Designing a minibinder for exodeoxyribonuclease 7 small subunit

Target, exodeoxyribonuclease 7 small subunit from Bacillota: MENITFEQAMNRLEEIVSALENNQISLEKSVELFQEGIQLTKLCNDKLEGIENKVAKILVDGKLEDLNLEE

Starting binder: SAQIKLAILLFRIQTDFQKIAEEVEEEIEELKKEGEEGEEEVEELEKILKKMKNLLDIGSPLLEIIMYQIAPNQ

The predicted pose of the binder on its target:
């Protein structure tokens, strides 16, 4: 779990949601899945903060492209 | 869109786990009505419930942080 990709983490979160909504899992498994879900959410959020900063830079540079489209 | 997806997934996880914790609380109350015969099960469930509540207390502020990132700066 140390170096998973954003896509892998999001896919795992979807699996955790499905498992928790399925009432056939044990209580101990529910606790484990929720704890994993919190950890994965933190990882995903950290990756998105890096993407958000990159998007802000692109929008600044893209300002000139928008002006060119008008011309 | 990815940030919104993450918020939705965490919201569902938090909500579903909270429902499970509520079901555990109800089961504890039912077992307490049985008196002495339910004591061992109550003790085990109360330990698990305490862990569940501690985890929910971690999830709630994390959800608030993620939701806040969606809203304030457009």
């Amino acid at each position: 779990m140390e170096n998973i990709t954003f896509e892998q983490a999001m896919n795992r979160l979807e699996e955790i949601v499905s498992a928790l909504e399925n009432n056939q899992i044990s209580l101990e498994k529910s606790v484990e899945l929720f704890q994993e879900g919190i950890q994965l959410t933190k990882l995903c959020n950290d990756k998105l903060e890096g993407i958000e900063n990159k998007v802000a830079k692109i929008l600044v540079d893209g300002k000139l492209e928008d002006l060119n489209l008008e011309e | 869109s990815a940030q919104i997806k993450l918020a939705i997934l965490l919201f569902r996880i938090q909500t579903d786990f909270q429902k499970i914790a509520e079901e555990v609380e109800e089961e504890i109350e039912e077992l307490k009505k049985e008196g002495e015969e339910g004591e061992e099960e109550v003790e085990e469930l109360e330990k698990i419930l305490k862990k569940m509540k501690n985890l929910l207390d971690i999830g709630s502020p994390l959800l608030e942080i993620i939701m806040y990132q969606i809203a304030p700066n457009q």

All structures and effects on binding described here are computational predictions, not measurements.

1. The first mutant carried I13M. In the binder's first helix, I13 lay against target I16, V17, L20 and F34. Predicted affinity was higher, and the mutant became the working design. M13 kept L20 and F34 and traded the other partners for target L13, G37 and I38. An unbranched, flexible side chain probably reached farther across this hydrophobic patch.

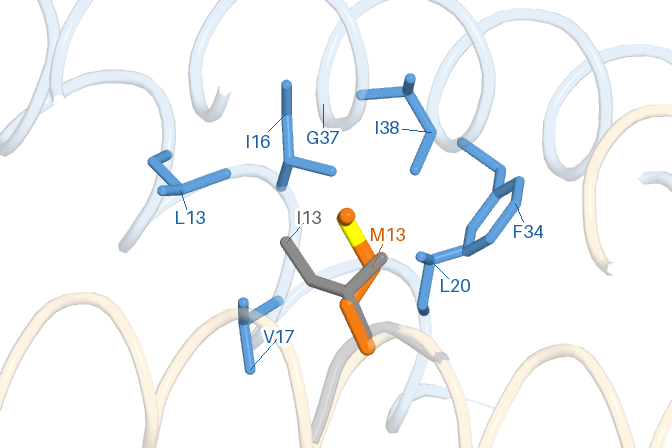
I13M beside target L13, L20, F34, G37 and I38, with the old side chain gray, the new one orange and target residues blue. The close-ups each come from a single predicted structure, whose polar contacts are dashed; the discussion ignores those that don't recur across predictions.

2. A2G, F17L and L55I were made together. Binder A2 touched target F6 and L48, F17 touched V31 and F34, and L55, in the second helix, touched F34 and Q35. Predicted binding was greatly reduced, and the changes were dropped. The complex could not be modelled reliably. Glycine and β-branched isoleucine suit helices less well than the residues they replaced, but no single change could be blamed.

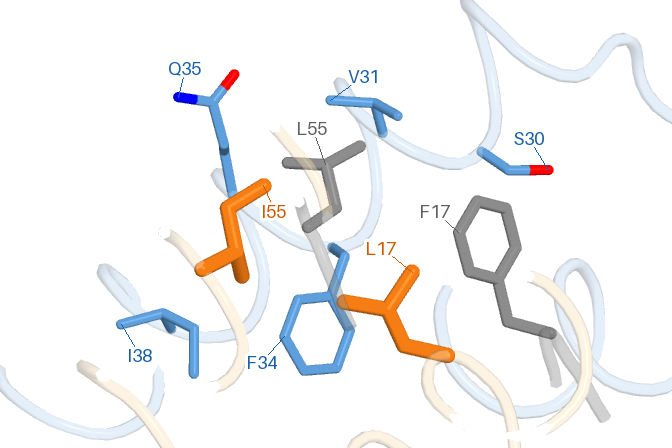
L55I and F17L with target S30, V31, F34, Q35 and I38.

3. The next mutant combined L9R, Q14R, I20V and Q69E. Binder L9 rested on target L13, E14 and V17, and Q69 hydrogen-bonded to E49. Binder Q14 only grazed F34, as I20 did L20, L27 and S30. The mutant was expected to be a far weaker binder and was set aside. R14 met target F34, while V20 merely brushed L27. R9 touched M10 and formed a salt bridge with E14, but binder K5 lost its own bridge to that residue, and E69 put a negative charge beside target E49. That repulsion and the loss of hydrophobic cover at position 9 may have outweighed the gains.

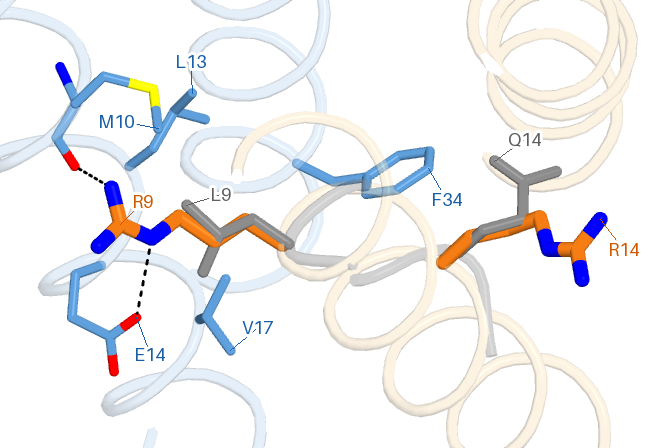
L9R and Q14R with target M10, L13, E14, V17 and F34.

4. L6S, R12Y, M13F and Q69K came next. Binder L6 sat among target M10, T41, C44 and N45, and R12 touched V17 and paired with E21. Binder M13 occupied its hydrophobic patch, and Q69 bonded to target E49. These changes were predicted to destabilize the complex severely and were discarded. No dependable binding arrangement emerged. Serine may have left a cavity, or a rigid ring at position 13 may have fitted poorly.

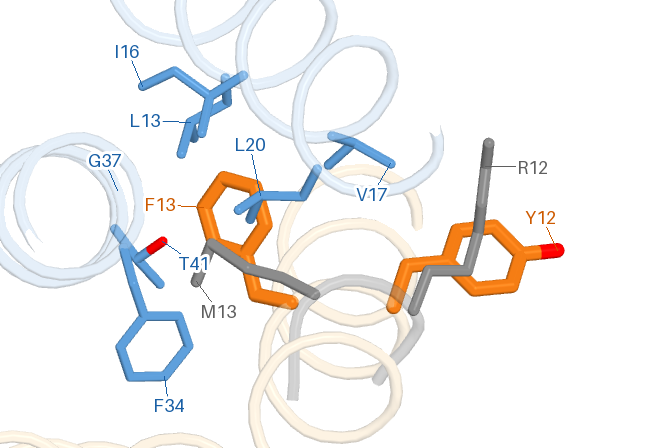
M13F and R12Y with target L13, V17, L20, F34 and G37.

5. M52W altered a second-helix residue that lay against target L27 and V31. Predicted affinity was much lower, so methionine stayed. The mutant could not be placed on the target with confidence. Because this change stood alone, it suggested that the site had too little room for a bulky, rigid indole.

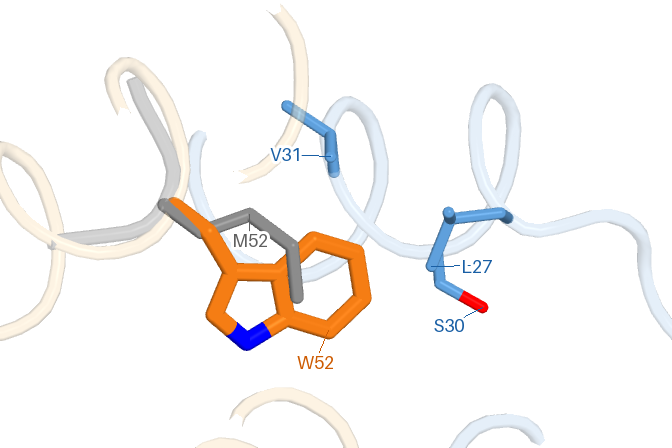
M52W with target L27, S30 and V31.

6. This mutant carried A2S, L6D, L55I and Q69Y. Binder A2 touched target F6 and L48, L6 touched M10, T41, C44 and N45, L55 touched F34 and Q35, and Q69 bonded to E49. Predicted binding fell sharply, and the working design was unchanged. The model again gave no trustworthy complex. Burying aspartate at position 6 would be costly, although the other changes may also have contributed.

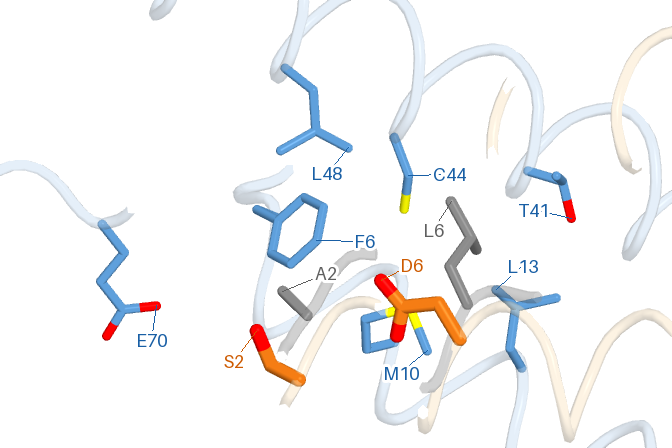
L6D and A2S with target F6, M10, L13, T41, C44 and L48.

7. F17I, I20R and P61A were combined. Binder F17 lay on target V31 and F34, I20 had only glancing contact with L20, L27 and S30, and P61 had no steady target partner. Predicted binding was improved, and all three changes entered the working design. R20 hydrogen-bonded to the backbone of target L20 and N22 and leaned on I25 and S30. I17 touched target S30 and F34, while A61 stayed clear of the target. Arginine's reach and hydrogen-bond donors plausibly suited the exposed backbone near the target's loop, and removing proline may have steadied the second helix.

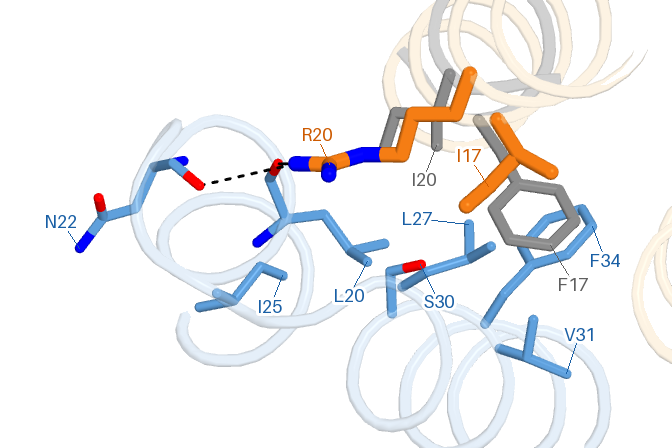
I20R and F17I with target L20, N22, I25, S30, V31 and F34.

8. The next changes were Q3R, L9M, R12K and P72A. Binder Q3 just reached target L48 and E52, L9 touched L13, E14 and V17, and R12 touched V17 and paired with E21. Binder P72 made no lasting contact. The mutant was expected to be a stronger binder and became the working design. R3 formed a salt bridge with target E52, hydrogen-bonded to N45 and lay along L48. M9 added target M10 to the old contacts, K12 kept V17 but lost the salt bridge, and A72 remained uninvolved. Binder R20 now bonded to target S30 and the I25 backbone, and Q69 bonded to N45. Charge complementarity at position 3 and wider hydrophobic coverage at position 9 were both plausible causes.

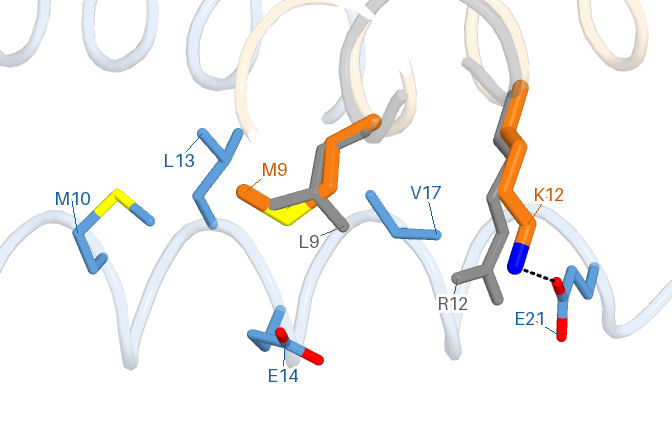
L9M and R12K with target M10, L13, E14, V17 and E21.

9. E44A, I58L and L62H all lay in the second helix. Binder E44 had no regular target partner, I58 skimmed I38, and L62 touched T41 and K42. Predicted binding was essentially unchanged, and the mutant was not adopted. L58 settled against target I38, H62 kept only K42, and A44 made no steady contact. A small gain and a small loss may have cancelled.

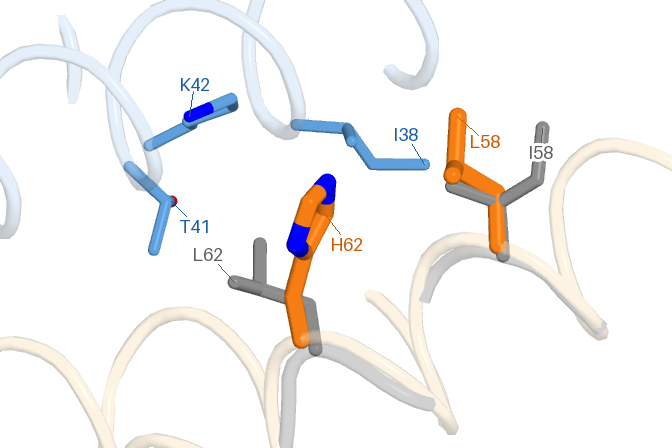
L62H and I58L with target I38, T41 and K42.

10. K51Y replaced a lysine that lay on target V31 and hydrogen-bonded to Q35. Predicted affinity was lower, so lysine was retained. Y51 instead touched target F6 and L69, far from the old site, which implied that the binder had been repositioned. Lysine's flexible stem and polar tip probably suited the neighboring valine and glutamine better than a ring did.

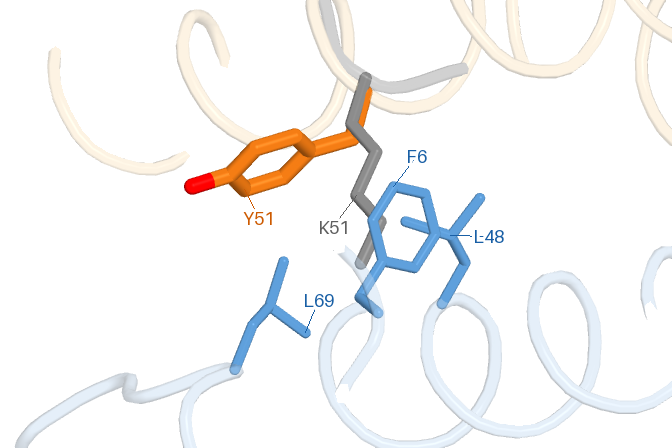
K51Y with target F6, L48 and L69, the old binder laid onto the new pose.

11. R3N, L10S and R20S followed. Binder R3 engaged target N45, L48 and E52, L10 touched T41, and R20 bonded to S30 and the I25 backbone. A large drop in affinity was predicted, and none of the changes was kept. The binder's placement became uncertain. The short replacements probably could not reach the arginines' partners at either end of the first helix, and serine also removed hydrophobic surface between them.

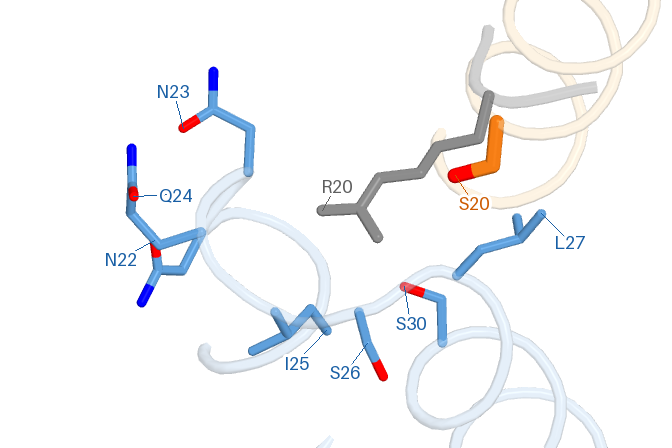
R20S with target N22, I25, S26, L27 and S30, the mutant laid onto the earlier design's pose.

12. This mutant combined L10E, K12M, D16K and I66N. Binder L10 touched target T41, K12 touched V17 and I66 touched N45, while D16 lightly met L20 and E21. The set was predicted to destabilize the complex and was dropped. E10 and M12 kept the old partners, and K16 gained contact with target L20 and a hydrogen bond to N23. However, N66 drew back from target N45, and binder Q69 lost its bond there. Those losses, or a carboxylate near the hydrophobic core, may have been responsible.

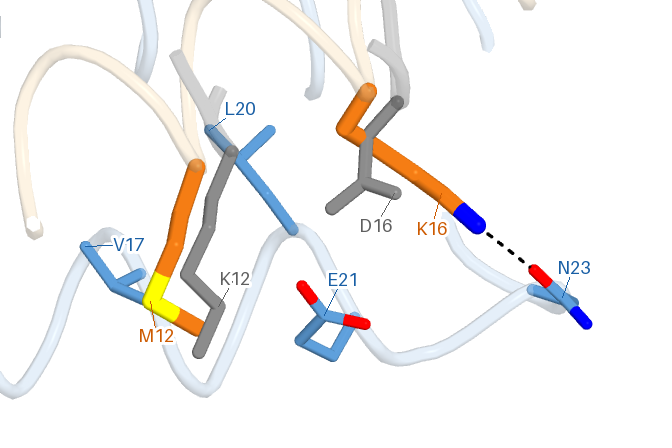
D16K and K12M with target V17, L20, E21 and N23.

13. L56I changed a second-helix leucine that rested against target F34. Predicted affinity stayed about level, and leucine remained in the working design. I56 only grazed F34, suggesting that close contact from this position was not essential.

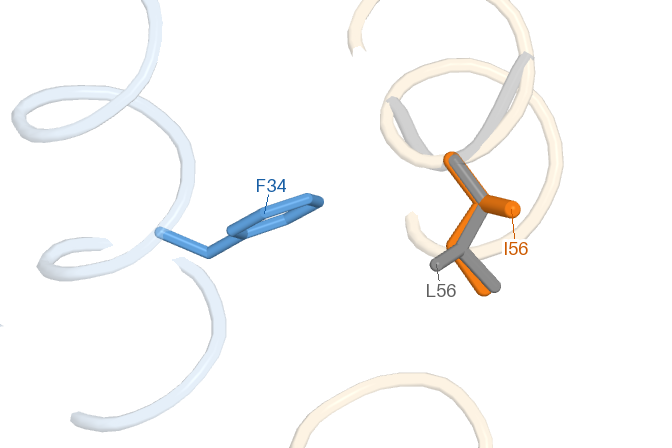
L56I with target F34.

14. I48V, L55V and L56A were made together. Binder I48 touched target L27, L55 touched F34, Q35 and I38, and L56 touched F34. The mutant was expected to bind much more weakly and was rejected. V48 and A56 scarcely reached their partners, and V55 lost target I38. Binder R20 also exchanged its bonds to target I25 and S30 for one to the L20 backbone. Shortening these side chains together probably left the second helix loosely fitted to the target.

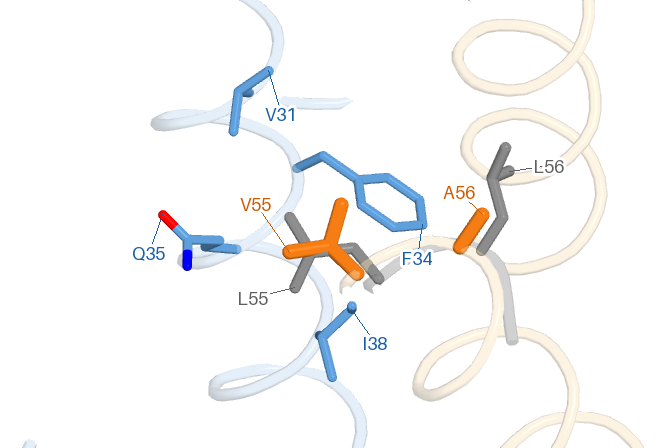
L55V and L56A with target V31, F34, Q35 and I38.

15. L10F enlarged a first-helix residue that touched target T41. No clear change in binding was predicted, so leucine was kept. F10 reached target F34 and I38 as well as T41, while binder L6 lost M10. The site apparently had room for a ring, but the added contacts brought no net predicted benefit.

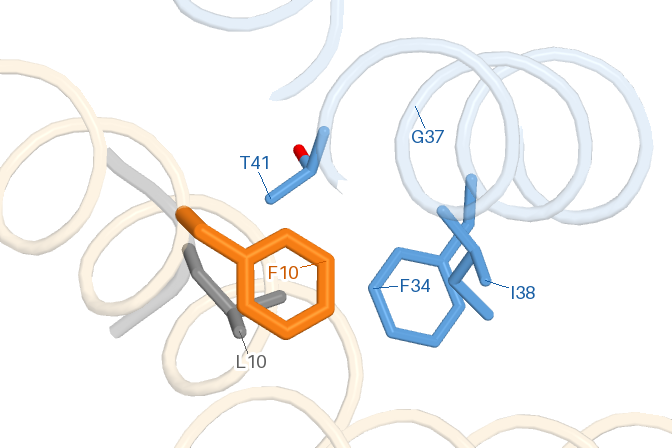
L10F with target F34, G37, I38 and T41.

16. I17F restored the starting residue where isoleucine touched target S30 and F34. Predicted binding was about the same, and isoleucine stayed. F17 met target V31 and F34, while binder L55 lost I38. Either hydrophobic residue seemed adequate, which suggested that the gain in mutant 7 owed more to I20R or P61A.

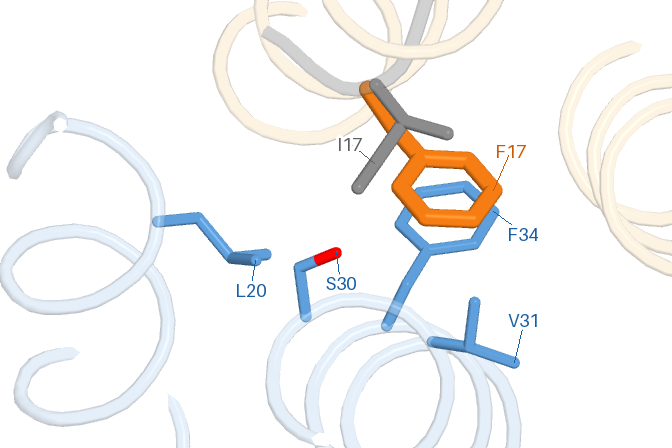
I17F with target L20, S30, V31 and F34.

17. L6M, M13Q and L56E were combined. Binder L6 touched target M10, T41, C44 and N45, M13 touched L13, V17, L20, F34 and G37, and L56 touched F34. Predicted binding was reduced, and the changes were not carried forward. The binder took a different pose, with M6 on target V31, F34, Q35 and I38, Q13 on T41, and E56 without a steady partner. Polar groups at positions 13 and 56 may have made the original hydrophobic fit unfavorable.

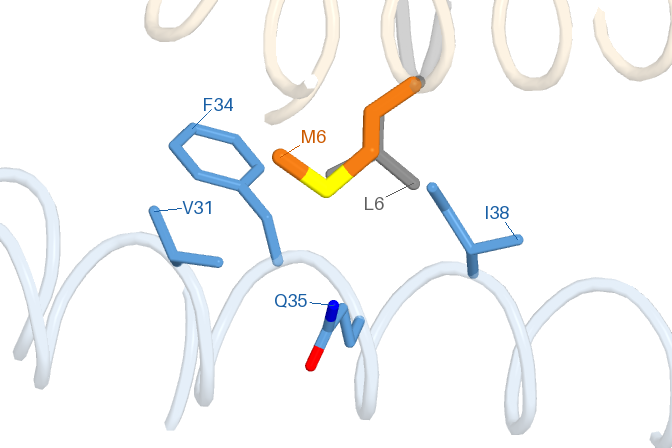
L6M with target V31, F34, Q35 and I38, the old binder laid onto the new pose.

The best design overall was mutant 8, which carried Q3R, L9M, R12K, I13M, F17I, I20R, P61A and P72A. Its interface was modelled with confidence, and its predicted affinity was far higher than that of the starting binder.

Final binder: SARIKLAIMLFKMQTDIQKRAEEVEEEIEELKKEGEEGEEEVEELEKILKKMKNLLDIGSALLEIIMYQIAANQ

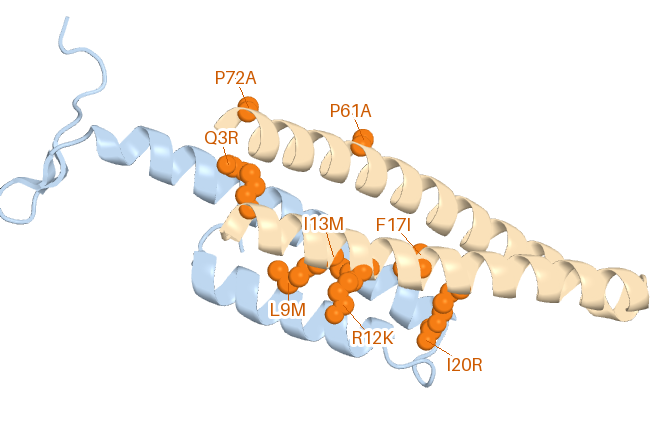
The final complex, with the target pale blue, the binder pale orange and side chains that differ from the start as orange spheres.

The predictions favored a hydrophobic core contributed by both binder helices. On the first, this meant leucine at position 6 against target M10, T41 and C44, methionine at 9 along M10 to V17, and methionine at 13 among L13, L20 and F34. The gain from M13 was the only one traced to a single change. On the second helix, I48, M52 and L55 covered target L27, V31, F34 and I38. There was latitude for leucine or phenylalanine at binder position 10, isoleucine or phenylalanine at 17, and leucine or isoleucine at 56.

At the edges, the favored design used long, positively charged side chains: R3 toward target N45 and E52, R20 toward S30 and the loop backbone, and K51 toward Q35. The predictions argued most directly against tryptophan at binder position 52 and tyrosine at 51. Evidence from combined changes also disfavored polar residues in the core, shorter hydrophobic side chains on the second helix, β-branching at 55, shortening of the edge arginines, and a negative charge facing target E49.